Our starting design was a nanobody against holo-[acyl-carrier-protein] synthase from Chloroflexota.

Target sequence: MKIASGVDLVEIERFESALSRHGNRLLERVFTTAELEEAGNHPASLAARFAAKEAVAKALGTGIGPVSWREIEIRRGSARQPLLSLHGAAAQLSADLGLVHWSISLSHSQETAVAVAFAVGD

Starting nanobody: EVQLVESGGGLVQPGGSLRLSCTASGMTDSISYVGWYRQAPGNQRELAATINRDGETKYADSVKGRFTISRDKNTVYLQMNSLKPEDTAVYYCHLGVRPGIFGAENYWGQGTQVTVSS

In silico complex, binder last:
């Protein structure tokens, strides 16, 4: 049995300030169109998804780089639960590592967004 | 702008050891992630070892216990012990740089050949 985990914290004010300075090119580099539509461009929602992408990349063992933010897609299910979809290099790495089942959880306060990611496989 | 200089590859007998090094020059103030990847002929490039900013290491199962990754500022090392013919590959240094919350820059070395002849 294989187990992998990752966690990331994001200070929402720093995240919002960085978004403000970098504009739409940053948003498009980090988020898919679907993610932006579902988050409504709210800083806390985007910060939590960003933390989730970082947490998943940590669980994969590489961090962002060999896998990209957009390859780790955080969607919203019908009950508003976070749903993880892996694409491209991220999906391939997950398969190569034998990580079959993923669970993510996101939360935030007024000041901080946090996400955790867990993966298991045989 | 950022350049990676790899060294330490070569030909070695099974059971032998090699120490690879990779030195980054240019911009190095936000290194968050360093890794060694390898690619044997006909295969995809695969992760061998990584070390993050906090010193946490991860290893591929195929090298665990035999390889040790370490970092001293802008230089990363891969100590490879008990080498096997299946370790024969081109080894690539990878450098992940995070100049800010959203910065993610990736640099790859040119590769160094490691050959373990049986």

Nothing here was measured: every structure and every effect on binding is a prediction. Residues are numbered sequentially along each chain, not by an antibody scheme.

The nanobody sat across two kinds of surface. From its CDR3, Ile101 and Phe102 lay against a hydrophobic patch on the target's helices, around Phe15 and Phe50, while Arg98 formed a salt bridge with target Glu54. The binder's Tyr33, Tyr37, Thr50, Lys58, His94 and Asn106 lined a glycine-rich target loop running from Gly61 to Pro66.

## Mutant 1: E56T and I101L

After E56T and I101L, the binder was predicted to bind far more loosely. Binder Glu56, in CDR2, had made no steady contact, while Ile101 had rested on target Phe15 and Phe50. The mutant had no reliable placement on the target, and we couldn't tell which mutation was responsible. The starting design remained the running best.

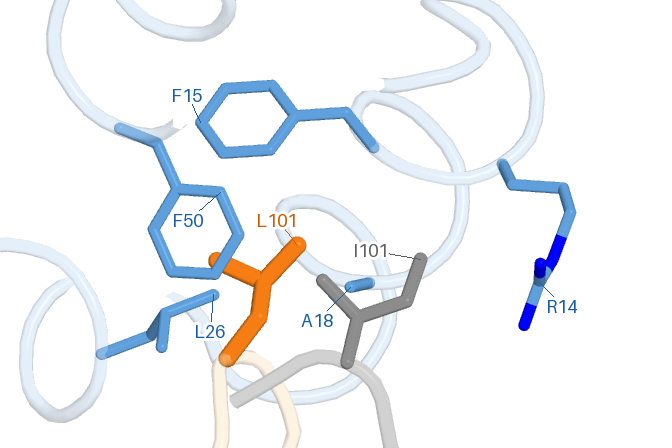
I101L near target Phe15 and Phe50, with the old side chain gray, the new one orange and target residues blue. Dashes in these pictures mark polar contacts in a single prediction; the text goes by what most predictions agree on, which may be fewer bonds.

## Mutant 2: R98Q and F102W

Against the running best, R98Q with F102W lost on predicted binding by a wide margin. Glutamine lacks the charge with which binder Arg98 paired with target Glu54. Tryptophan is bulkier than Phe102, which had nestled among target Phe15, Ala18, Leu19, Leu26, Val30 and Phe50. Either might explain why no convincing complex emerged, and both were dropped.

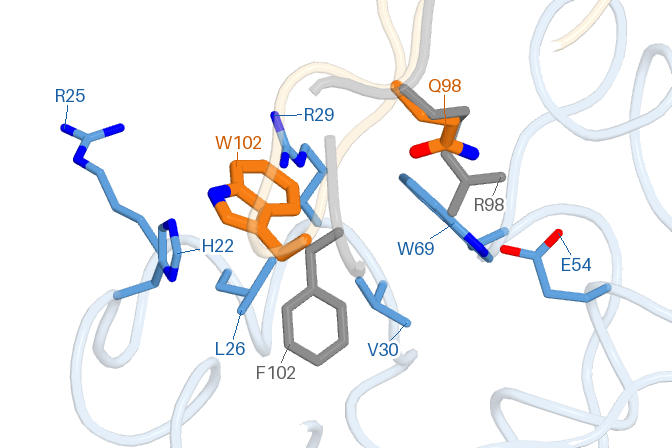
F102W and R98Q laid onto the earlier pose, near target Leu26, Arg29, Val30 and Glu54.

## Mutant 3: I101L

I101L alone was predicted to strengthen binding. Leucine touched the same target residues as isoleucine, Phe15 and Phe50, so the contacts didn't explain the gain; perhaps moving the branch away from the backbone improved the fit. This became the running best, and it suggested that the first mutant's trouble had involved E56T.

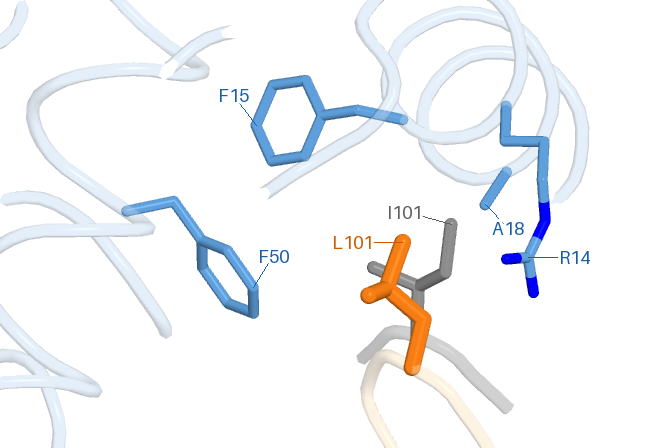
I101L beside target Arg14, Phe15, Ala18 and Phe50.

## Mutant 4: Y33D

Applied to this binder, Y33D was predicted to be highly detrimental. In CDR1, Tyr33 had lain across target Gly61, Thr62 and Gly63. Glycines leave the backbone exposed for a flat ring to cover, which a short, charged aspartate probably couldn't do. The binding pose became uncertain, and we kept tyrosine.

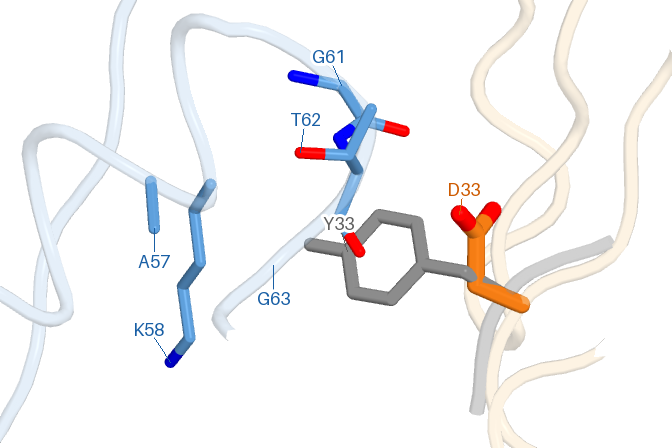
Y33D laid onto the earlier pose, near target Gly61, Thr62 and Gly63.

## Mutant 5: K58H and A104G

After K58H and A104G, the binder was expected to hold on much more weakly. Its CDR2 Lys58 had stretched along target Ala59, Leu60 and Gly61, and its CDR3 Ala104 had touched target Ile64. Histidine shortens the first side chain and glycine removes the second. No dependable pose remained, and neither mutation was kept.

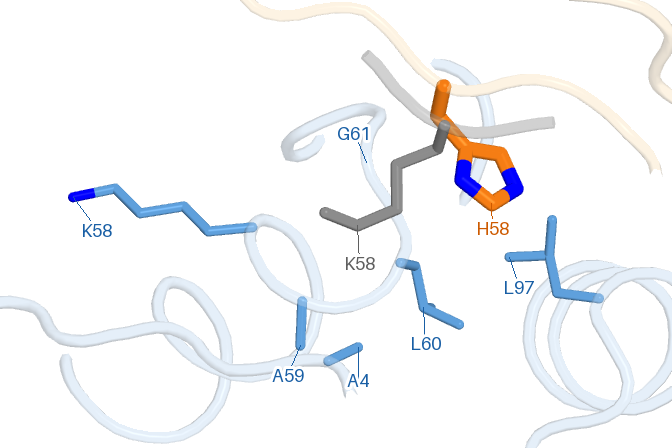
K58H near target Ala59, Leu60 and Gly61.

## Mutant 6: Y33E

Set against the running best, Y33E lost badly on computed binding. Glutamate reaches farther than aspartate, but it still offers a charge where tyrosine had offered a ring to target Gly61 through Gly63. Extra length apparently wasn't enough, since this mutant also lacked a settled pose. Tyrosine stayed.

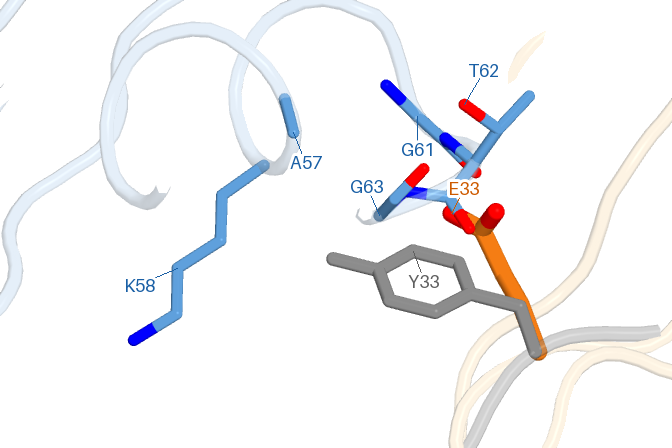
Y33E laid onto the earlier pose, beside target Gly61 through Gly63.

## Mutant 7: F102Y

F102Y was predicted to weaken binding sharply. Binder Phe102 had been surrounded by nonpolar target side chains, including Phe15, Leu26, Val30 and Phe50. Tyrosine adds only a hydroxyl, but that group needs room and a hydrogen-bond partner, and the patch may have offered neither. The mutant couldn't be placed with confidence and was set aside.

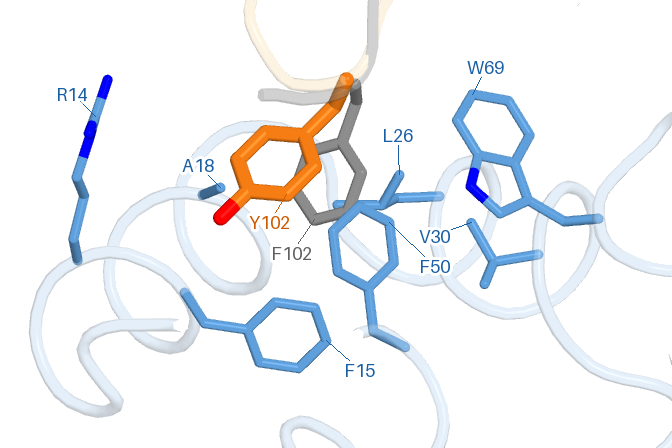
F102Y among target Phe15, Ala18, Leu26, Val30 and Phe50.

## Mutant 8: T50Q

In this binder, T50Q was expected to be very harmful to binding. Thr50, in CDR2, had sat against target Gly61 and hydrogen-bonded to its backbone. Glutamine can make hydrogen bonds too, but its polar group lies farther out and probably overshot so close a partner. No trustworthy pose was found, and threonine stayed.

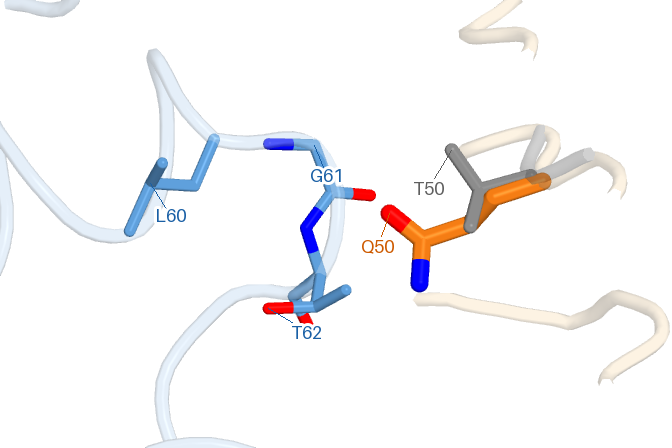
T50Q laid onto the earlier pose, near target Leu60, Gly61 and Thr62.

## Mutant 9: R98S and N106D

With R98S and N106D, modelled binding became far looser. Serine couldn't replace binder Arg98 in the salt bridge to target Glu54, and aspartate brought a negative charge where Asn106 had touched target Gly65. Both made CDR3 more negative, possibly a poor match for that glutamate, though we couldn't separate their effects. The pose was left in doubt, and the pair was discarded.

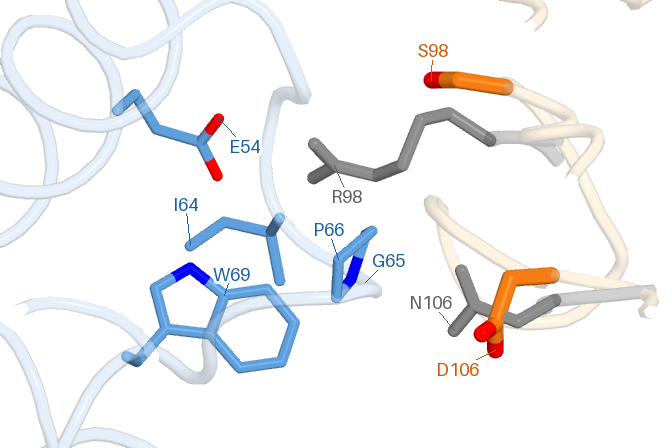
N106D and R98S laid onto the earlier pose, near target Glu54, Gly65 and Pro66.

## Mutant 10: K58H

Compared with the running best, K58H alone was predicted to lose heavily. Again there was no reliable pose, so this mutation was damaging even without A104G. The binder's long, flexible lysine presumably followed target Ala59 through Gly61 in a way that a stiff, mostly uncharged ring couldn't. We kept lysine.

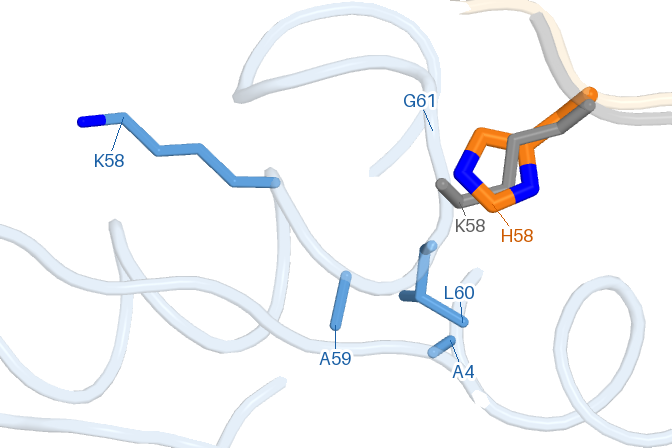
K58H beside target Lys58, Ala59, Leu60 and Gly61.

## Mutant 11: Y33L

Y33L greatly weakened predicted binding. Leucine is uncharged and hydrophobic, yet it too left the complex poorly defined, so charge couldn't be the whole story at binder position 33. Target Gly61 through Gly63 seemed to favor a broad, flat face over a branched one. The running best stood.

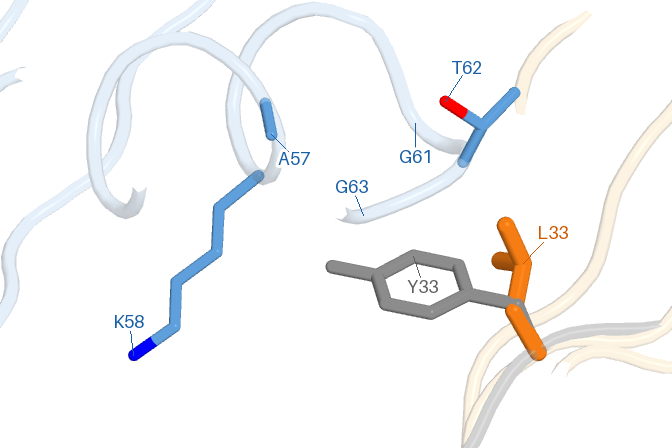
Y33L laid onto the earlier pose, near target Gly61, Thr62 and Gly63.

## Mutant 12: L101P and F102P

Applied together, L101P and F102P were predicted to be severely detrimental. The binder's leucine and phenylalanine had both rested on target Phe15 and Phe50. Two prolines offer much less reach and constrain the backbone, so CDR3 may have lost both its packing and its shape. No credible pose emerged, and we kept neither.

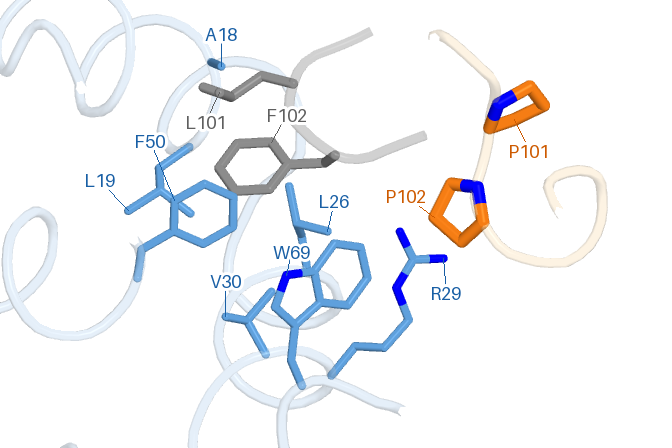
F102P and L101P laid onto the earlier pose, near target Ala18, Leu26, Val30 and Phe50.

## Mutant 13: F102V

After F102V, the binder was expected to bind much more loosely, and it had no clear pose. Valine is nonpolar, but probably too small to span the patch from target Phe15 to Val30 as binder Phe102 had. Taken with the tyrosine result, this suggested a site particular about both size and polarity. Phenylalanine stayed.

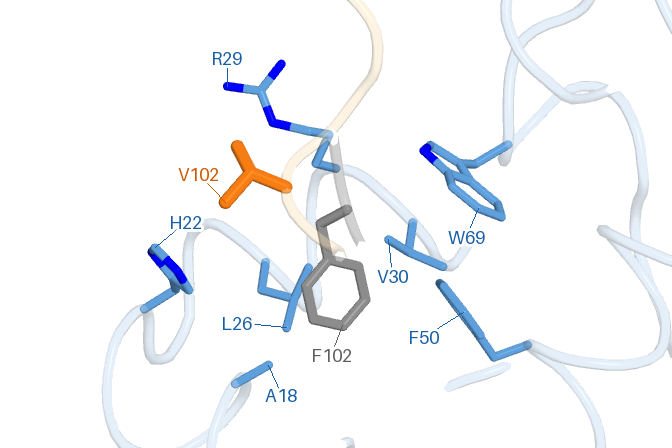
F102V near target Ala18, Leu26, Val30 and Phe50.

## Mutant 14: G96N

Against the running best, G96N won on predicted binding. Binder Gly96, in CDR3, had made no steady contact, whereas asparagine hydrogen-bonded to the backbone of target Ile64. Binder Asn106 gave up its contact with target Gly65 and bonded to that same backbone. The binder's framework Leu47 also gained target Thr62, while its Phe102 lost target Val30. The new hydrogen bonds to the loop plausibly outweighed the losses, and this became the running best.

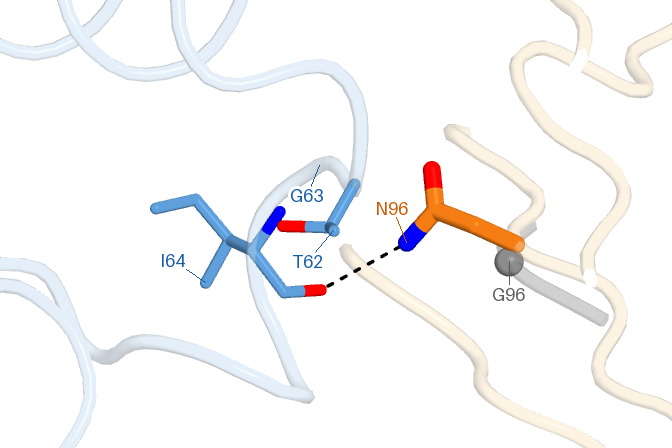
G96N beside target Thr62, Gly63 and Ile64.

## Mutant 15: Y33G

Y33G was predicted to weaken binding drastically. With no side chain at binder position 33, nothing replaced the ring over target Gly61 through Gly63, and the mutant found no convincing position. The hydrogen bonds gained with Asn96 apparently couldn't compensate, so we kept tyrosine.

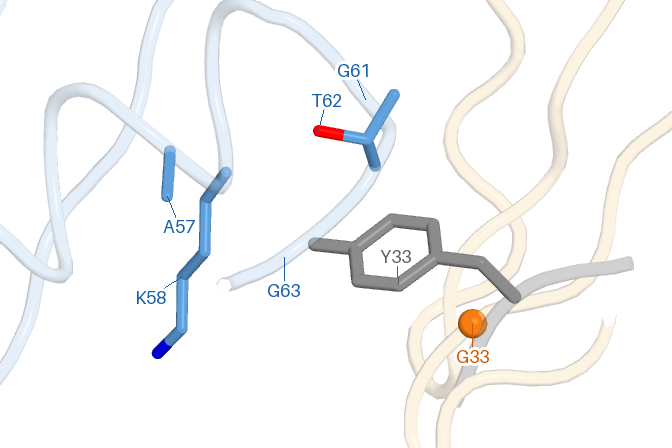
Y33G near target Gly61, Thr62 and Gly63.

## Mutant 16: Y33W

Applied to this binder, Y33W was predicted to be detrimental, though less so than the other replacements there. Tryptophan kept a pose and still covered target Gly61 and Thr62, but touched target Lys58 in place of Gly63. An aromatic face seemed to be what mattered, with tyrosine fitting the loop better. The running best was unchanged.

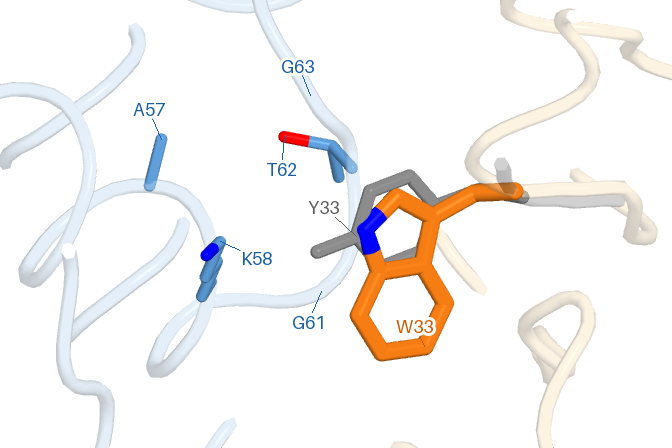
Y33W near target Lys58, Gly61, Thr62 and Gly63.

## Mutant 17: V34M and G100S

After V34M and G100S, the binder was predicted to bind more tightly. Neither position, in CDR1 and CDR3 respectively, touched the target steadily before or after, so contacts offered no explanation. Methionine may have altered the nanobody's internal packing, or serine may have steadied CDR3, but neither was tried alone. Both were carried into the new running best.

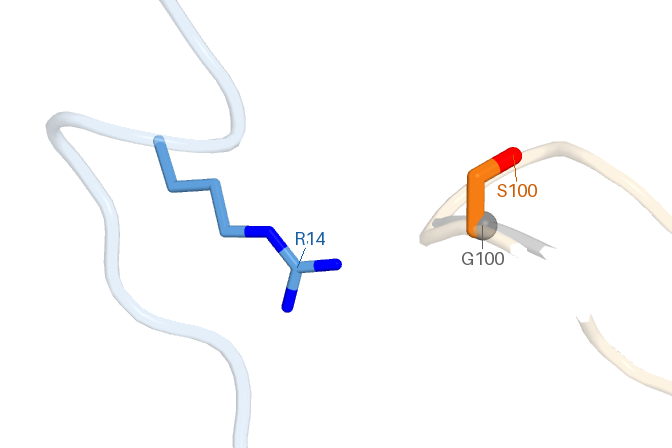
G100S near target Arg14.

## Mutant 18: A104Y

Against that running best, A104Y lost on computed binding. Binder Ala104 had touched target Ile64, and tyrosine reached Gly65 and Trp69 as well. But binder Asn106 lost its hydrogen bond to the Ile64 backbone, and binder Lys58 lost contact with target Leu60. The larger ring perhaps nudged the binder out of register, gaining surface at the cost of better interactions. Alanine stayed.

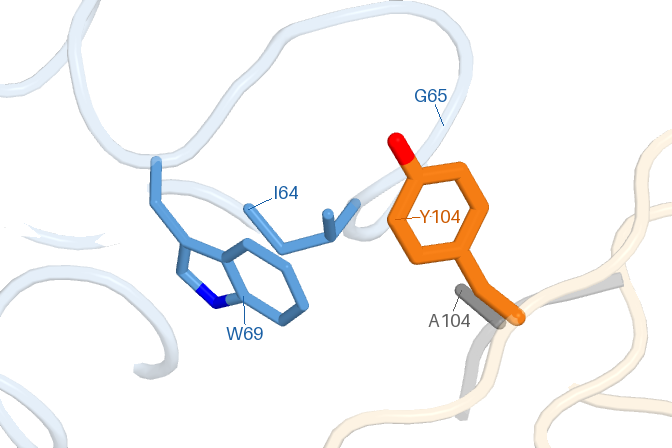
A104Y beside target Ile64, Gly65 and Trp69.

## Mutant 19: M34I and E56T

M34I with E56T weakened predicted binding by a large amount. Neither position had a steady target contact before or after, yet binder Leu47 came away from target Leu97, and binder Thr50 no longer packed against target Gly61. The effect was presumably indirect. E56T had now appeared in two poor mutants, which made it suspect without clearing M34I. Neither was kept.

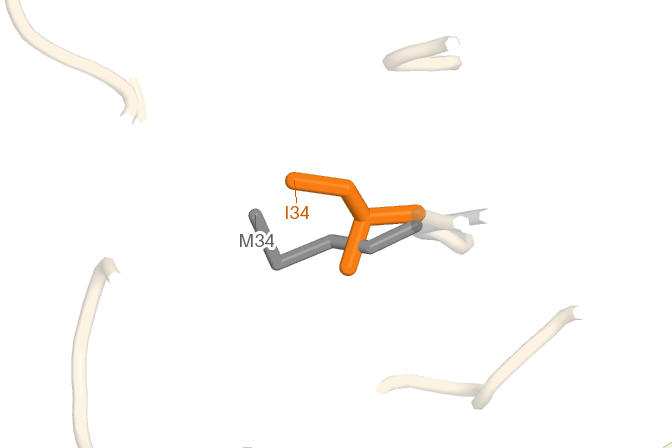
M34I, with the old binder laid onto the new pose and no target residue close enough to draw.

## What this target favored

The best design overall was mutant 17, carrying V34M, G96N, G100S and I101L. It had a confidently modelled interface and was predicted to bind far better than the start.

Final nanobody: EVQLVESGGGLVQPGGSLRLSCTASGMTDSISYMGWYRQAPGNQRELAATINRDGETKYADSVKGRFTISRDKNTVYLQMNSLKPEDTAVYYCHLNVRPSLFGAENYWGQGTQVTVSS

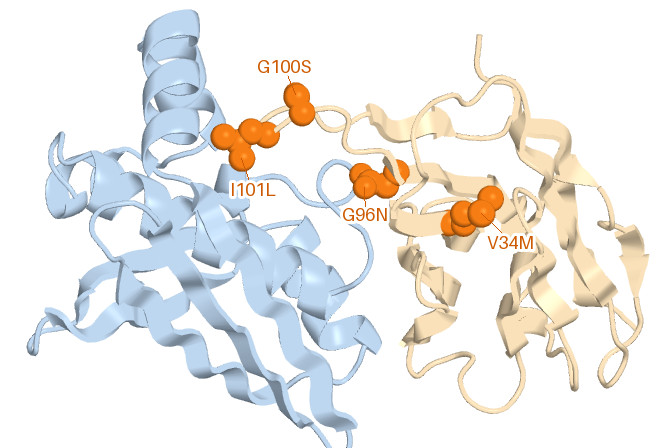
The final complex, with the target pale blue, the binder pale orange and side chains that differ from the start as orange spheres.

On the target's helical patch around Phe15 and Phe50, the predictions favored closely fitted nonpolar side chains: leucine at binder position 101 and phenylalanine at 102. Beside them, binder Arg98 kept its salt bridge to target Glu54 and looked worth preserving, although it was never changed alone.

Along the target's glycine-rich loop, they favored flat packing and short polar side chains that could reach the backbone. On the binder, that meant tyrosine at 33, threonine at 50 and asparagines at 96 and 106, supported by a long lysine at 58 and a small alanine at 104. The framework contributed too, with Tyr37 on target Pro66, Leu47 on target Thr62, Leu93 and Leu97, and Asp61 paired with target Lys2. Two like-charge pairings remained untested: binder Glu46 near target Asp96, and binder Lys64 near target Lys2.

The predictions argued against losing the ring at binder position 33, shrinking Phe102 or adding a hydroxyl to it, putting glutamine at 50 or histidine at 58, and adding bulk at 104. They also urged caution with E56T, since even positions away from the target appeared to matter.